The target was sporulation protein YqfC from Natroniella.

Target sequence: MGRKEEVKAKITEMFNLPQDVVLNLPRLVLIGNLDLLIENHRGIIYYSPELIKVRIYHGLILIEGSELLIEELDKDTIVINGVLNDFSFKLD

Starting antibody Fv, with each chain numbered sequentially: VH: EVQLLESGGGLVQPGGSLRLSCAASGFTFSSYVMSWVRQAPGKGLEWVSAIYPVGGPTYYADSVKGRFTISRDNSKNTLYLQMNSLRAEDTAVYYCAKKGFLLSGLEFWGQGTLVTVSS VL: DIQMTQSPSSLSASVGDRVTITCRASQSVINYLNWYQQKPGKAPKLLIYAASSLQSGVPSRFSGSGSGTDFTLTISSLQPEDFATYYCQQTLSRRYTFGQGTKVEIK

The two are predicted to dock like this:
């Protein structure tokens, strides 16, 4: 069992959550205020250099900043580069 | 296996135009930043241009801005560089390169295509 | 643009030597610094990214260090296949810039 799966399994047990909810949780990795990696996203619904909205399983992530660019976008991964000022979650 | 194959280089007179192509395979082309880097004979590397996968942002070195246009056709997995108003100092081998993950640099390169600008 | 200056411009060394090449940025690039190797007639090959992270498939005799403005590429024991030109590159700015290169030659 890899480290990702081990952490997911522990979270599922601790919170008594359905496995499909835990496996669909987004993972965010921030490197300073310059790079943001998002895993397990459900797509980008809005993009501008000042605001990016990312769909997740139970809502949206709003990323605010300046000079924001998307460096990578594939099925599971988004990489955002720029000056990152604020994050917020808008849950359903 | 990632492969990048440049084409379209050749001999052109000053003031002329060329369009370079870079055929990509072995990865999801539409997902990544792509760049052109050039190297004049006997000289070092010079970054020329990049294009981002979302929203269409492009960036250029000052030496080529206004004369060169980077573009991509994701349906053909092909990167382009339209070079107009060519000058002798544009003579170089032109490389297509794929940016790597996150903080990584240009992790895959083609073999290059030679552009010669002379009378 | 951020200027990248390498030192030395060239050096001569023998197989087995420890080689160091330095790269200085005109302003801080944090750790957004890459090193490339290029052999004559070939495309460059990424060796080191994020100042010190070794690219997959690159021998462990290569290492990178530094942050901010001053960076070093070290080859701990030079091998025959390491005679090449080495370039640093910053990627903090979206207008990437390379150093002028350091040629490593057989003594």

Every structure and binding outcome here is a computed prediction, not a measurement.

## Candidate 1: heavy Leu102Pro

Heavy Leu102, in CDR-H3, rested against the target's Ile31 and Val79. Mutating it to proline was predicted to disfavor binding, so the starting design remained the parent sequence. Pro102 kept Val79 and touched target Asp35 but lost Ile31. Its compact ring probably covered this hydrophobic patch less well.

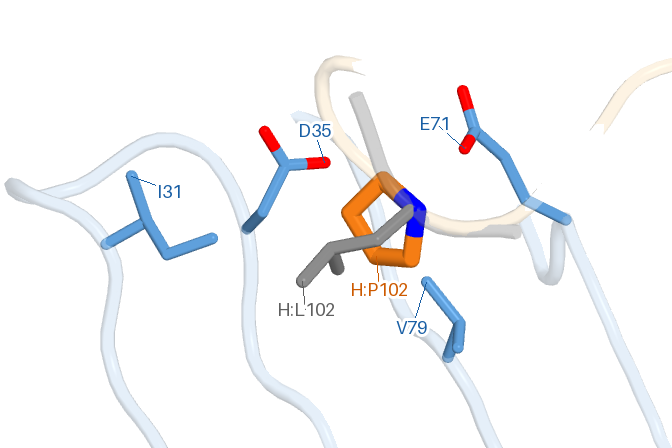
Heavy Leu102Pro, with the old side chain in gray, the new one in orange, and target Ile31, Asp35, Glu71 and Val79 in blue. The close-ups each come from a single predicted structure, whose polar contacts are dashed; a bond that most other predictions lack is treated as absent in the text.

## Candidate 2: heavy Tyr32Phe, Tyr52Met, Leu103Tyr; light Tyr32Gln

Heavy Tyr32 touched target Glu72, heavy Tyr52 lay against Leu69 and Glu71, and heavy Leu103 met Ile31. Light Tyr32 contacted target Leu34 and hydrogen-bonded to Asp35. With all four mutated, the antibody was predicted to bind far less readily. No reliable bound structure emerged, so no single mutation could be blamed.

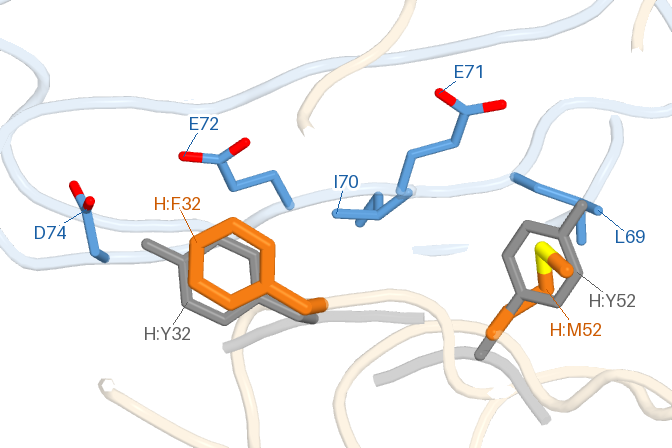
Heavy Tyr32Phe and Tyr52Met laid onto the parent's pose, near target Leu69, Glu71 and Glu72.

## Candidate 3: heavy Tyr52Arg

Here arginine replaced the CDR-H2 tyrosine lying against target Leu69 and Glu71. Predicted binding was greatly diminished, and the antibody's placement became uncertain. Although a positive charge could complement Glu71, the aromatic ring's packing may have mattered more.

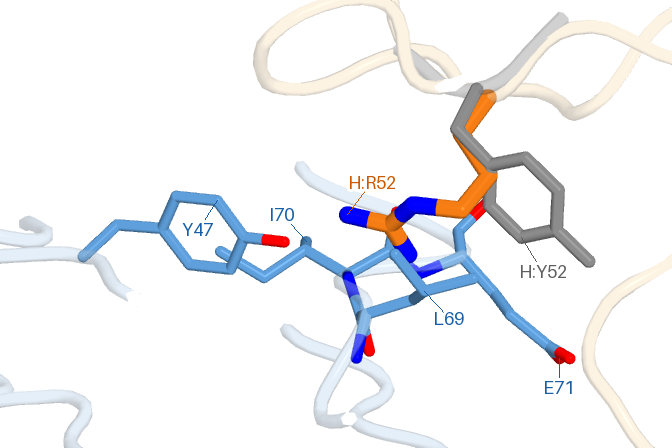
Heavy Tyr52Arg laid onto the parent's pose, near target Tyr47, Leu69 and Glu71.

## Candidate 4: heavy Tyr32His

This candidate put histidine in place of the CDR-H1 tyrosine touching target Glu72. The prediction was enhanced binding, and the mutation joined the parent sequence. His32 touched the same glutamate, so the contacts did not explain the gain. A smaller polar ring may simply have suited that acidic neighbor.

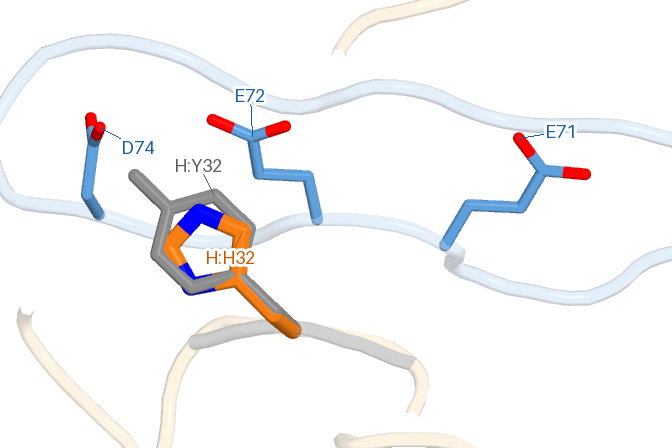
Heavy Tyr32His beside target Glu71, Glu72 and Asp74.

## Candidate 5: heavy Phe101Tyr

Heavy Phe101, in CDR-H3, sat on target Leu37 and Val79. The tyrosine variant was predicted to bind much less strongly than the parent sequence. Yet Tyr101 kept both contacts and added target Lys4 and Glu72. The contacts offered no clear explanation, though partly burying a hydroxyl without a hydrogen-bond partner can be costly.

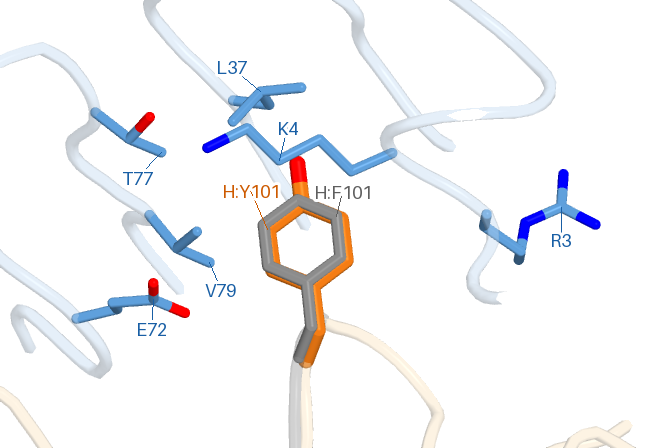
Heavy Phe101Tyr among target Lys4, Leu37, Glu72 and Val79.

## Candidate 6: heavy Tyr52Lys, Tyr59Trp, Phe101Val; light Ile30Gly

Heavy Tyr52 and Tyr59 shared target Leu69, heavy Phe101 covered Leu37 and Val79, and light Ile30 grazed Leu34. Together, the mutations strongly disfavored predicted binding, and the complex could not be modeled with confidence. Losing the rings at heavy 52 and 101 was a plausible but unisolated cause.

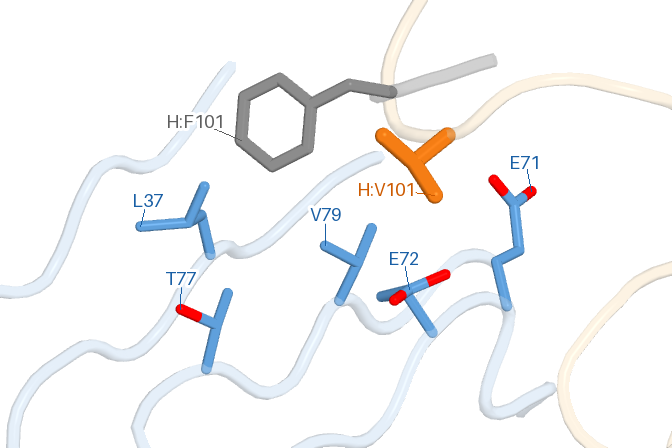
Heavy Phe101Val near target Leu37, Glu72 and Val79.

## Candidate 7: heavy Ser31Met

Heavy Ser31, in CDR-H1, hydrogen-bonded to the backbone of target Leu73 through both its own backbone and its hydroxyl. With methionine there, the antibody was expected to bind far less readily. No dependable pose was found. Methionine lacks the hydroxyl, and its bulk may have pushed the backbones apart.

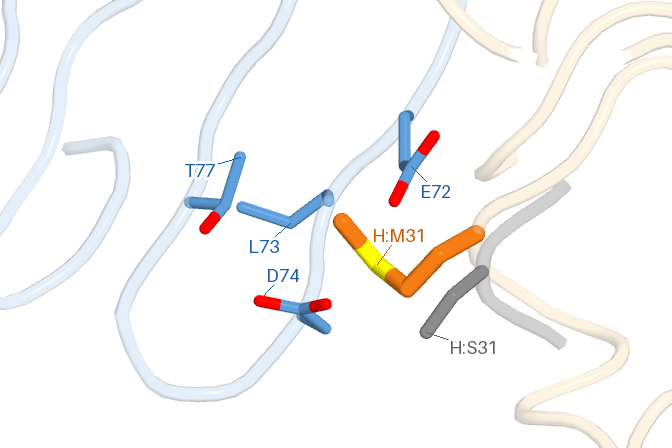
Heavy Ser31Met laid onto the parent's pose, near target Glu72, Leu73 and Asp74.

## Candidate 8: light Arg94Leu

Light Arg94, in CDR-L3, hydrogen-bonded to the target backbone at Glu67 and Asn81 and to the Asn81 side chain, while leaning on Leu69. Substituting leucine sharply diminished predicted binding and left the pose uncertain. A leucine side chain cannot donate hydrogen bonds, so the mutation likely removed a polar anchor.

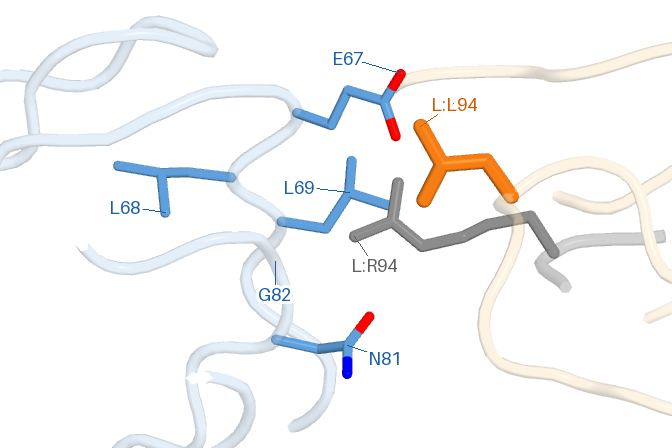
Light Arg94Leu near target Glu67, Leu69 and Asn81.

## Candidate 9: heavy Val33Lys

Lysine replaced the CDR-H1 valine nestled against target Glu71. The prediction was reduced binding. Lys33 made a backbone-to-backbone hydrogen bond with Glu71 but no salt bridge. Meanwhile, heavy Leu103 gained target Asp35 and heavy Phe101 lost Val79. The long, charged side chain may have disturbed nearby packing without finding a partner.

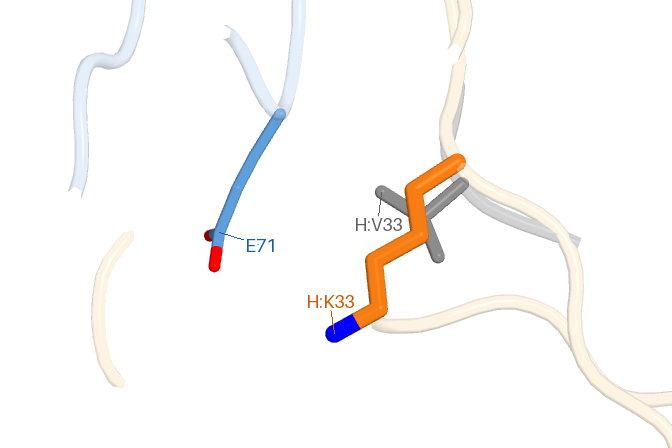
Heavy Val33Lys beside target Glu71.

## Candidate 10: light Tyr32Ser

Light Tyr32, in CDR-L1, touched target Leu34 and hydrogen-bonded to Asp35. In the prediction, the serine variant bound far less strongly than the parent sequence. Its position on the target was unresolved. Serine kept a hydroxyl but was probably too short to reach Asp35.

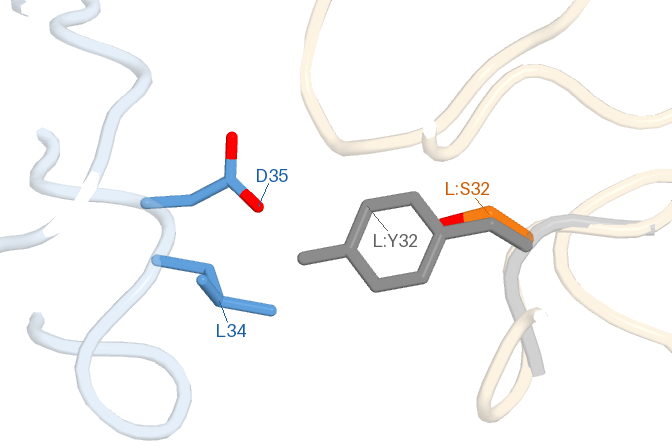
Light Tyr32Ser laid onto the parent's pose, near target Leu34 and Asp35.

## Candidate 11: light Tyr32Arg

The same tyrosine, with its contacts to target Leu34 and Asp35, next became arginine. This mutation favored predicted binding and was carried forward alongside heavy Tyr32His. Arg32 gave up Leu34 but formed a salt bridge with Asp35. Taken with the serine result, this suggested that reaching the aspartate mattered and that an opposite charge helped further.

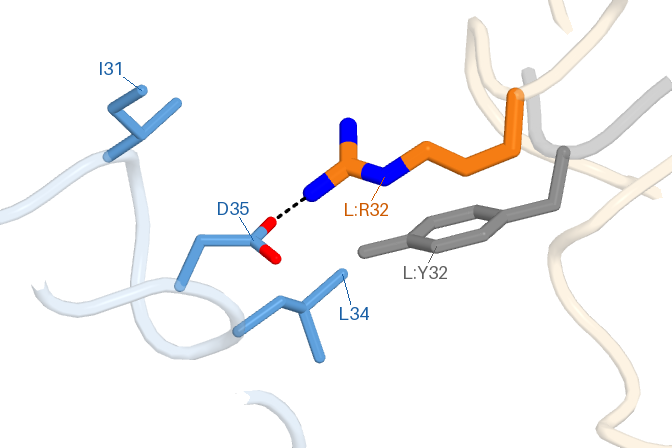
Light Tyr32Arg beside target Ile31, Leu34 and Asp35.

## Candidate 12: heavy Lys99Glu

Heavy Lys99, in CDR-H3, formed a salt bridge with target Glu71. Carrying glutamate instead, the antibody was predicted to bind much less readily. There was no trustworthy pose to inspect, but the charge reversal presumably turned attraction into repulsion.

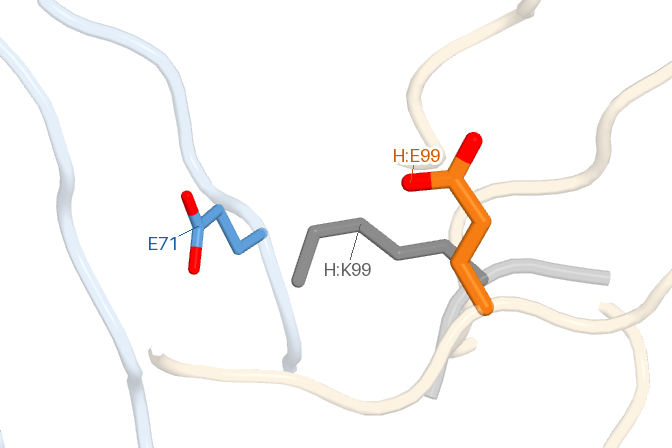
Heavy Lys99Glu near target Glu71.

## Candidate 13: heavy Phe29Val, Pro57Asn, Tyr59Phe, Leu102Phe

Heavy Phe29 had no stable target contact, heavy Pro57 and Tyr59 touched Leu69, and heavy Leu102 met Ile31 and Val79. The combination enhanced predicted binding, and all four mutations entered the parent sequence.

Heavy Phe102 spread across target Val29, Ile31, Asp35, Leu37 and Val79. Heavy Asn57 added a hydrogen bond to target Tyr47 and, like Phe59, retained Leu69, while heavy Val29 stayed out of the interface. Heavy Val54, Phe101 and Leu103 lost target Leu73, Val79 and Ile31, respectively. Broader hydrophobic coverage and the new hydrogen bond may have outweighed those losses, but none of these mutations was tested alone.

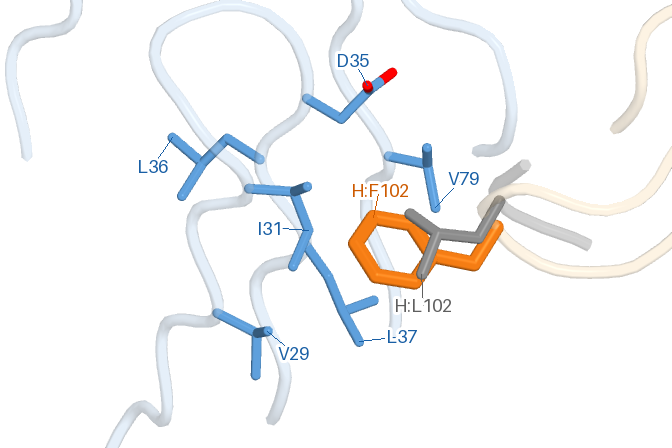
Heavy Leu102Phe among target Val29, Ile31, Asp35, Leu37 and Val79.

## Candidate 14: heavy Val54Met

Methionine replaced the CDR-H2 valine touching target Tyr47 and Ile70. The prediction was little change in binding, so valine stayed. Met54 kept both contacts and reached target Ile44 and Leu73. The cost of ordering a flexible side chain perhaps offset the extra packing.

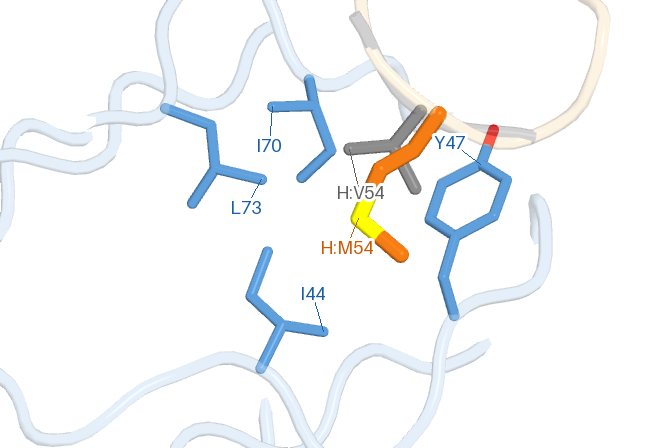
Heavy Val54Met among target Ile44, Tyr47, Ile70 and Leu73.

## Candidate 15: heavy Ser104Arg

Heavy Ser104, in CDR-H3, made no lasting contact with the target. The arginine variant was expected to bind about as strongly as the parent sequence and was not kept. Arg104 found no steady partner either, which probably explained the neutral result.

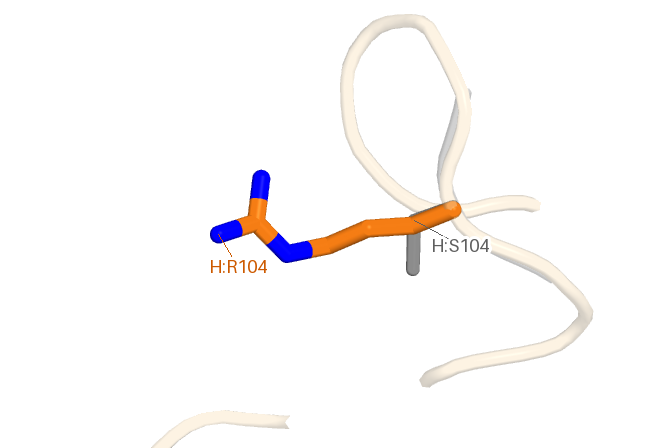
Heavy Ser104Arg, with no target residue close enough to draw.

## Candidate 16: heavy Gly55Phe, Phe101Gln, Leu103Tyr; light Arg94Ser

Heavy Gly55 brushed target Tyr47, heavy Phe101 touched Leu37, and heavy Leu103 met Asp35. Light Arg94 held its hydrogen bonds to target Glu67 and Asn81. This set of mutations was predicted to disfavor binding strongly.

Heavy Phe55 settled against target Ile44, Tyr47 and Ile70, while heavy Val54 traded the latter two for Leu73. Heavy Gln101 left Leu37 and hydrogen-bonded with target Arg3 and Lys4, and heavy Tyr103 touched Arg3 and Ile31. Light Ile30 gained packing against target Leu34, but light Ser94 merely skimmed Leu69. Given the earlier single mutations, losing heavy Phe101 and light Arg94 seemed the likeliest cause, although this candidate could not separate the effects.

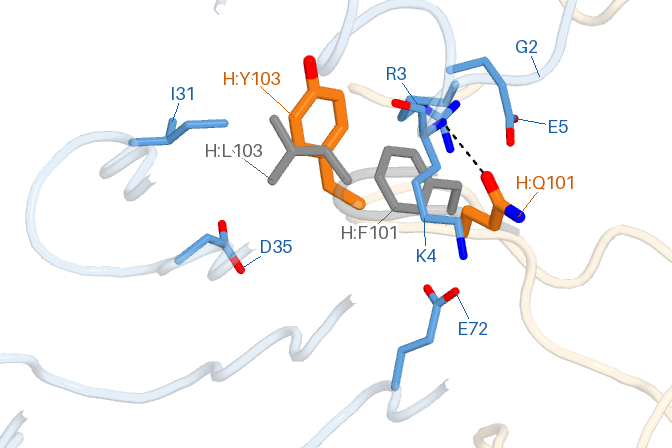
Heavy Phe101Gln and Leu103Tyr near target Arg3, Lys4, Ile31 and Asp35.

## Candidate 17: heavy Ser31Ala, Val33Ile, Pro53Thr, Phe102Tyr

Heavy Ser31 and Val33 hydrogen-bonded to the target backbone at Leu73 and Glu71. Heavy Pro53 touched target Ile70 and Glu71, and heavy Phe102 covered the patch around Ile31. After these mutations, the antibody was predicted to bind less readily.

Heavy Ala31 kept only the backbone-to-backbone bond, and heavy Ile33 kept only its packing. Heavy Thr53 hydrogen-bonded to the target's Ile70 backbone but left Glu71. Heavy Tyr102 hydrogen-bonded to target Asp35 but lost Val29 and Ile31. Elsewhere, heavy Phe101 regained target Val79, heavy Leu103 lost Asp35, and heavy Lys99 lost its salt bridge. The new contacts apparently did not repay the losses, though no mutation could be singled out.

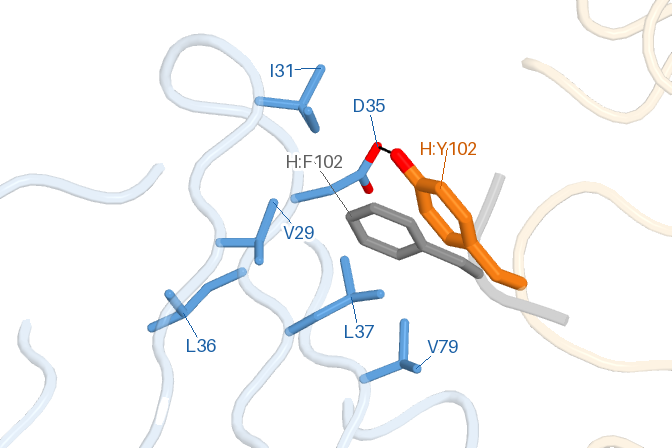
Heavy Phe102Tyr among target Val29, Ile31, Asp35, Leu37 and Val79.

## Candidate 18: light Ile30Gly

Here glycine replaced a CDR-L1 isoleucine that only grazed target Leu34. Predicted binding was essentially unaffected, and the parent sequence stood. Gly30 made no consistent contact, suggesting that the isoleucine had contributed little.

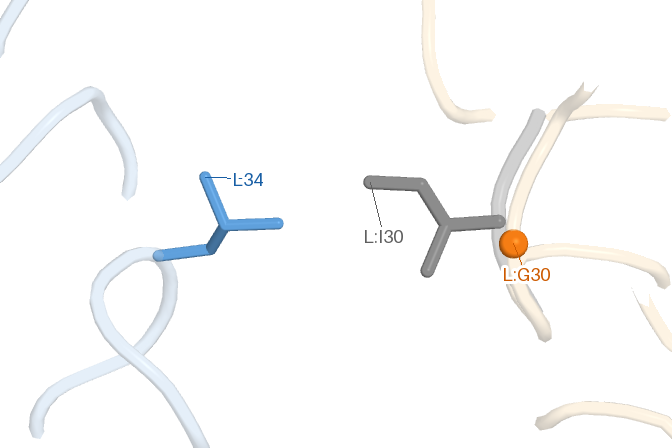
Light Ile30Gly near target Leu34.

## What the predictions favored

Candidate 13 was the best design, with far better predicted binding than the start and a confidently modeled interface. It carried heavy Phe29Val, Tyr32His, Pro57Asn, Tyr59Phe and Leu102Phe, plus light Tyr32Arg.

Final sequence: VH: EVQLLESGGGLVQPGGSLRLSCAASGFTVSSHVMSWVRQAPGKGLEWVSAIYPVGGNTFYADSVKGRFTISRDNSKNTLYLQMNSLRAEDTAVYYCAKKGFFLSGLEFWGQGTLVTVSS VL: DIQMTQSPSSLSASVGDRVTITCRASQSVINRLNWYQQKPGKAPKLLIYAASSLQSGVPSRFSGSGSGTDFTLTISSLQPEDFATYYCQQTLSRRYTFGQGTKVEIK

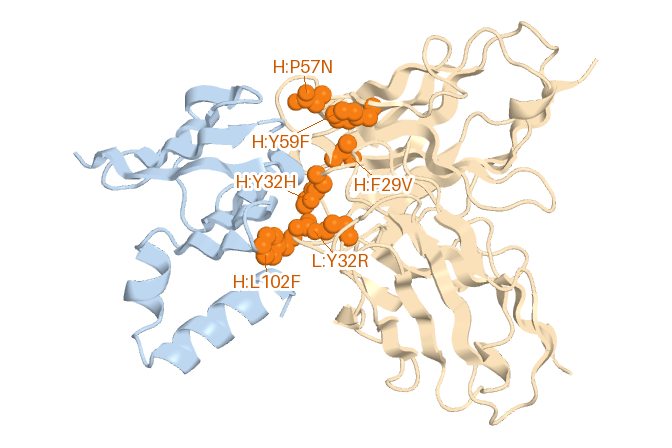
The final complex, with the target in pale blue, the antibody in pale orange, and side chains that differ from the start as orange spheres.

The predictions favored positive charges placed where they could reach a partner: heavy Lys99 for target Glu71, light Arg32 for Asp35, and light Arg94 for hydrogen bonds to Asn81 and the Glu67 backbone. Along the target strand from Glu71 to Leu73, they favored compact heavy Ser31 and Val33 making backbone hydrogen bonds, with histidine between them.

On the target's hydrophobic surfaces, the favored design used aromatic rings: heavy Tyr52 and Phe59 on Leu69, heavy Phe101 on Leu37, and heavy Phe102 across Val29, Ile31, Leu37 and Val79. Heavy Asn57, Phe59 and Phe102 improved predicted binding only as part of a group. Heavy 54, heavy 104 and light 30 tolerated the substitutions tried, without gain.

The predictions argued against reversing the charge at heavy 99, removing the arginine at light 94, or shortening light 32 to serine. On the heavy chain they also disfavored methionine at 31, lysine at 33, arginine at 52, proline at 102, and even an added hydroxyl at 101.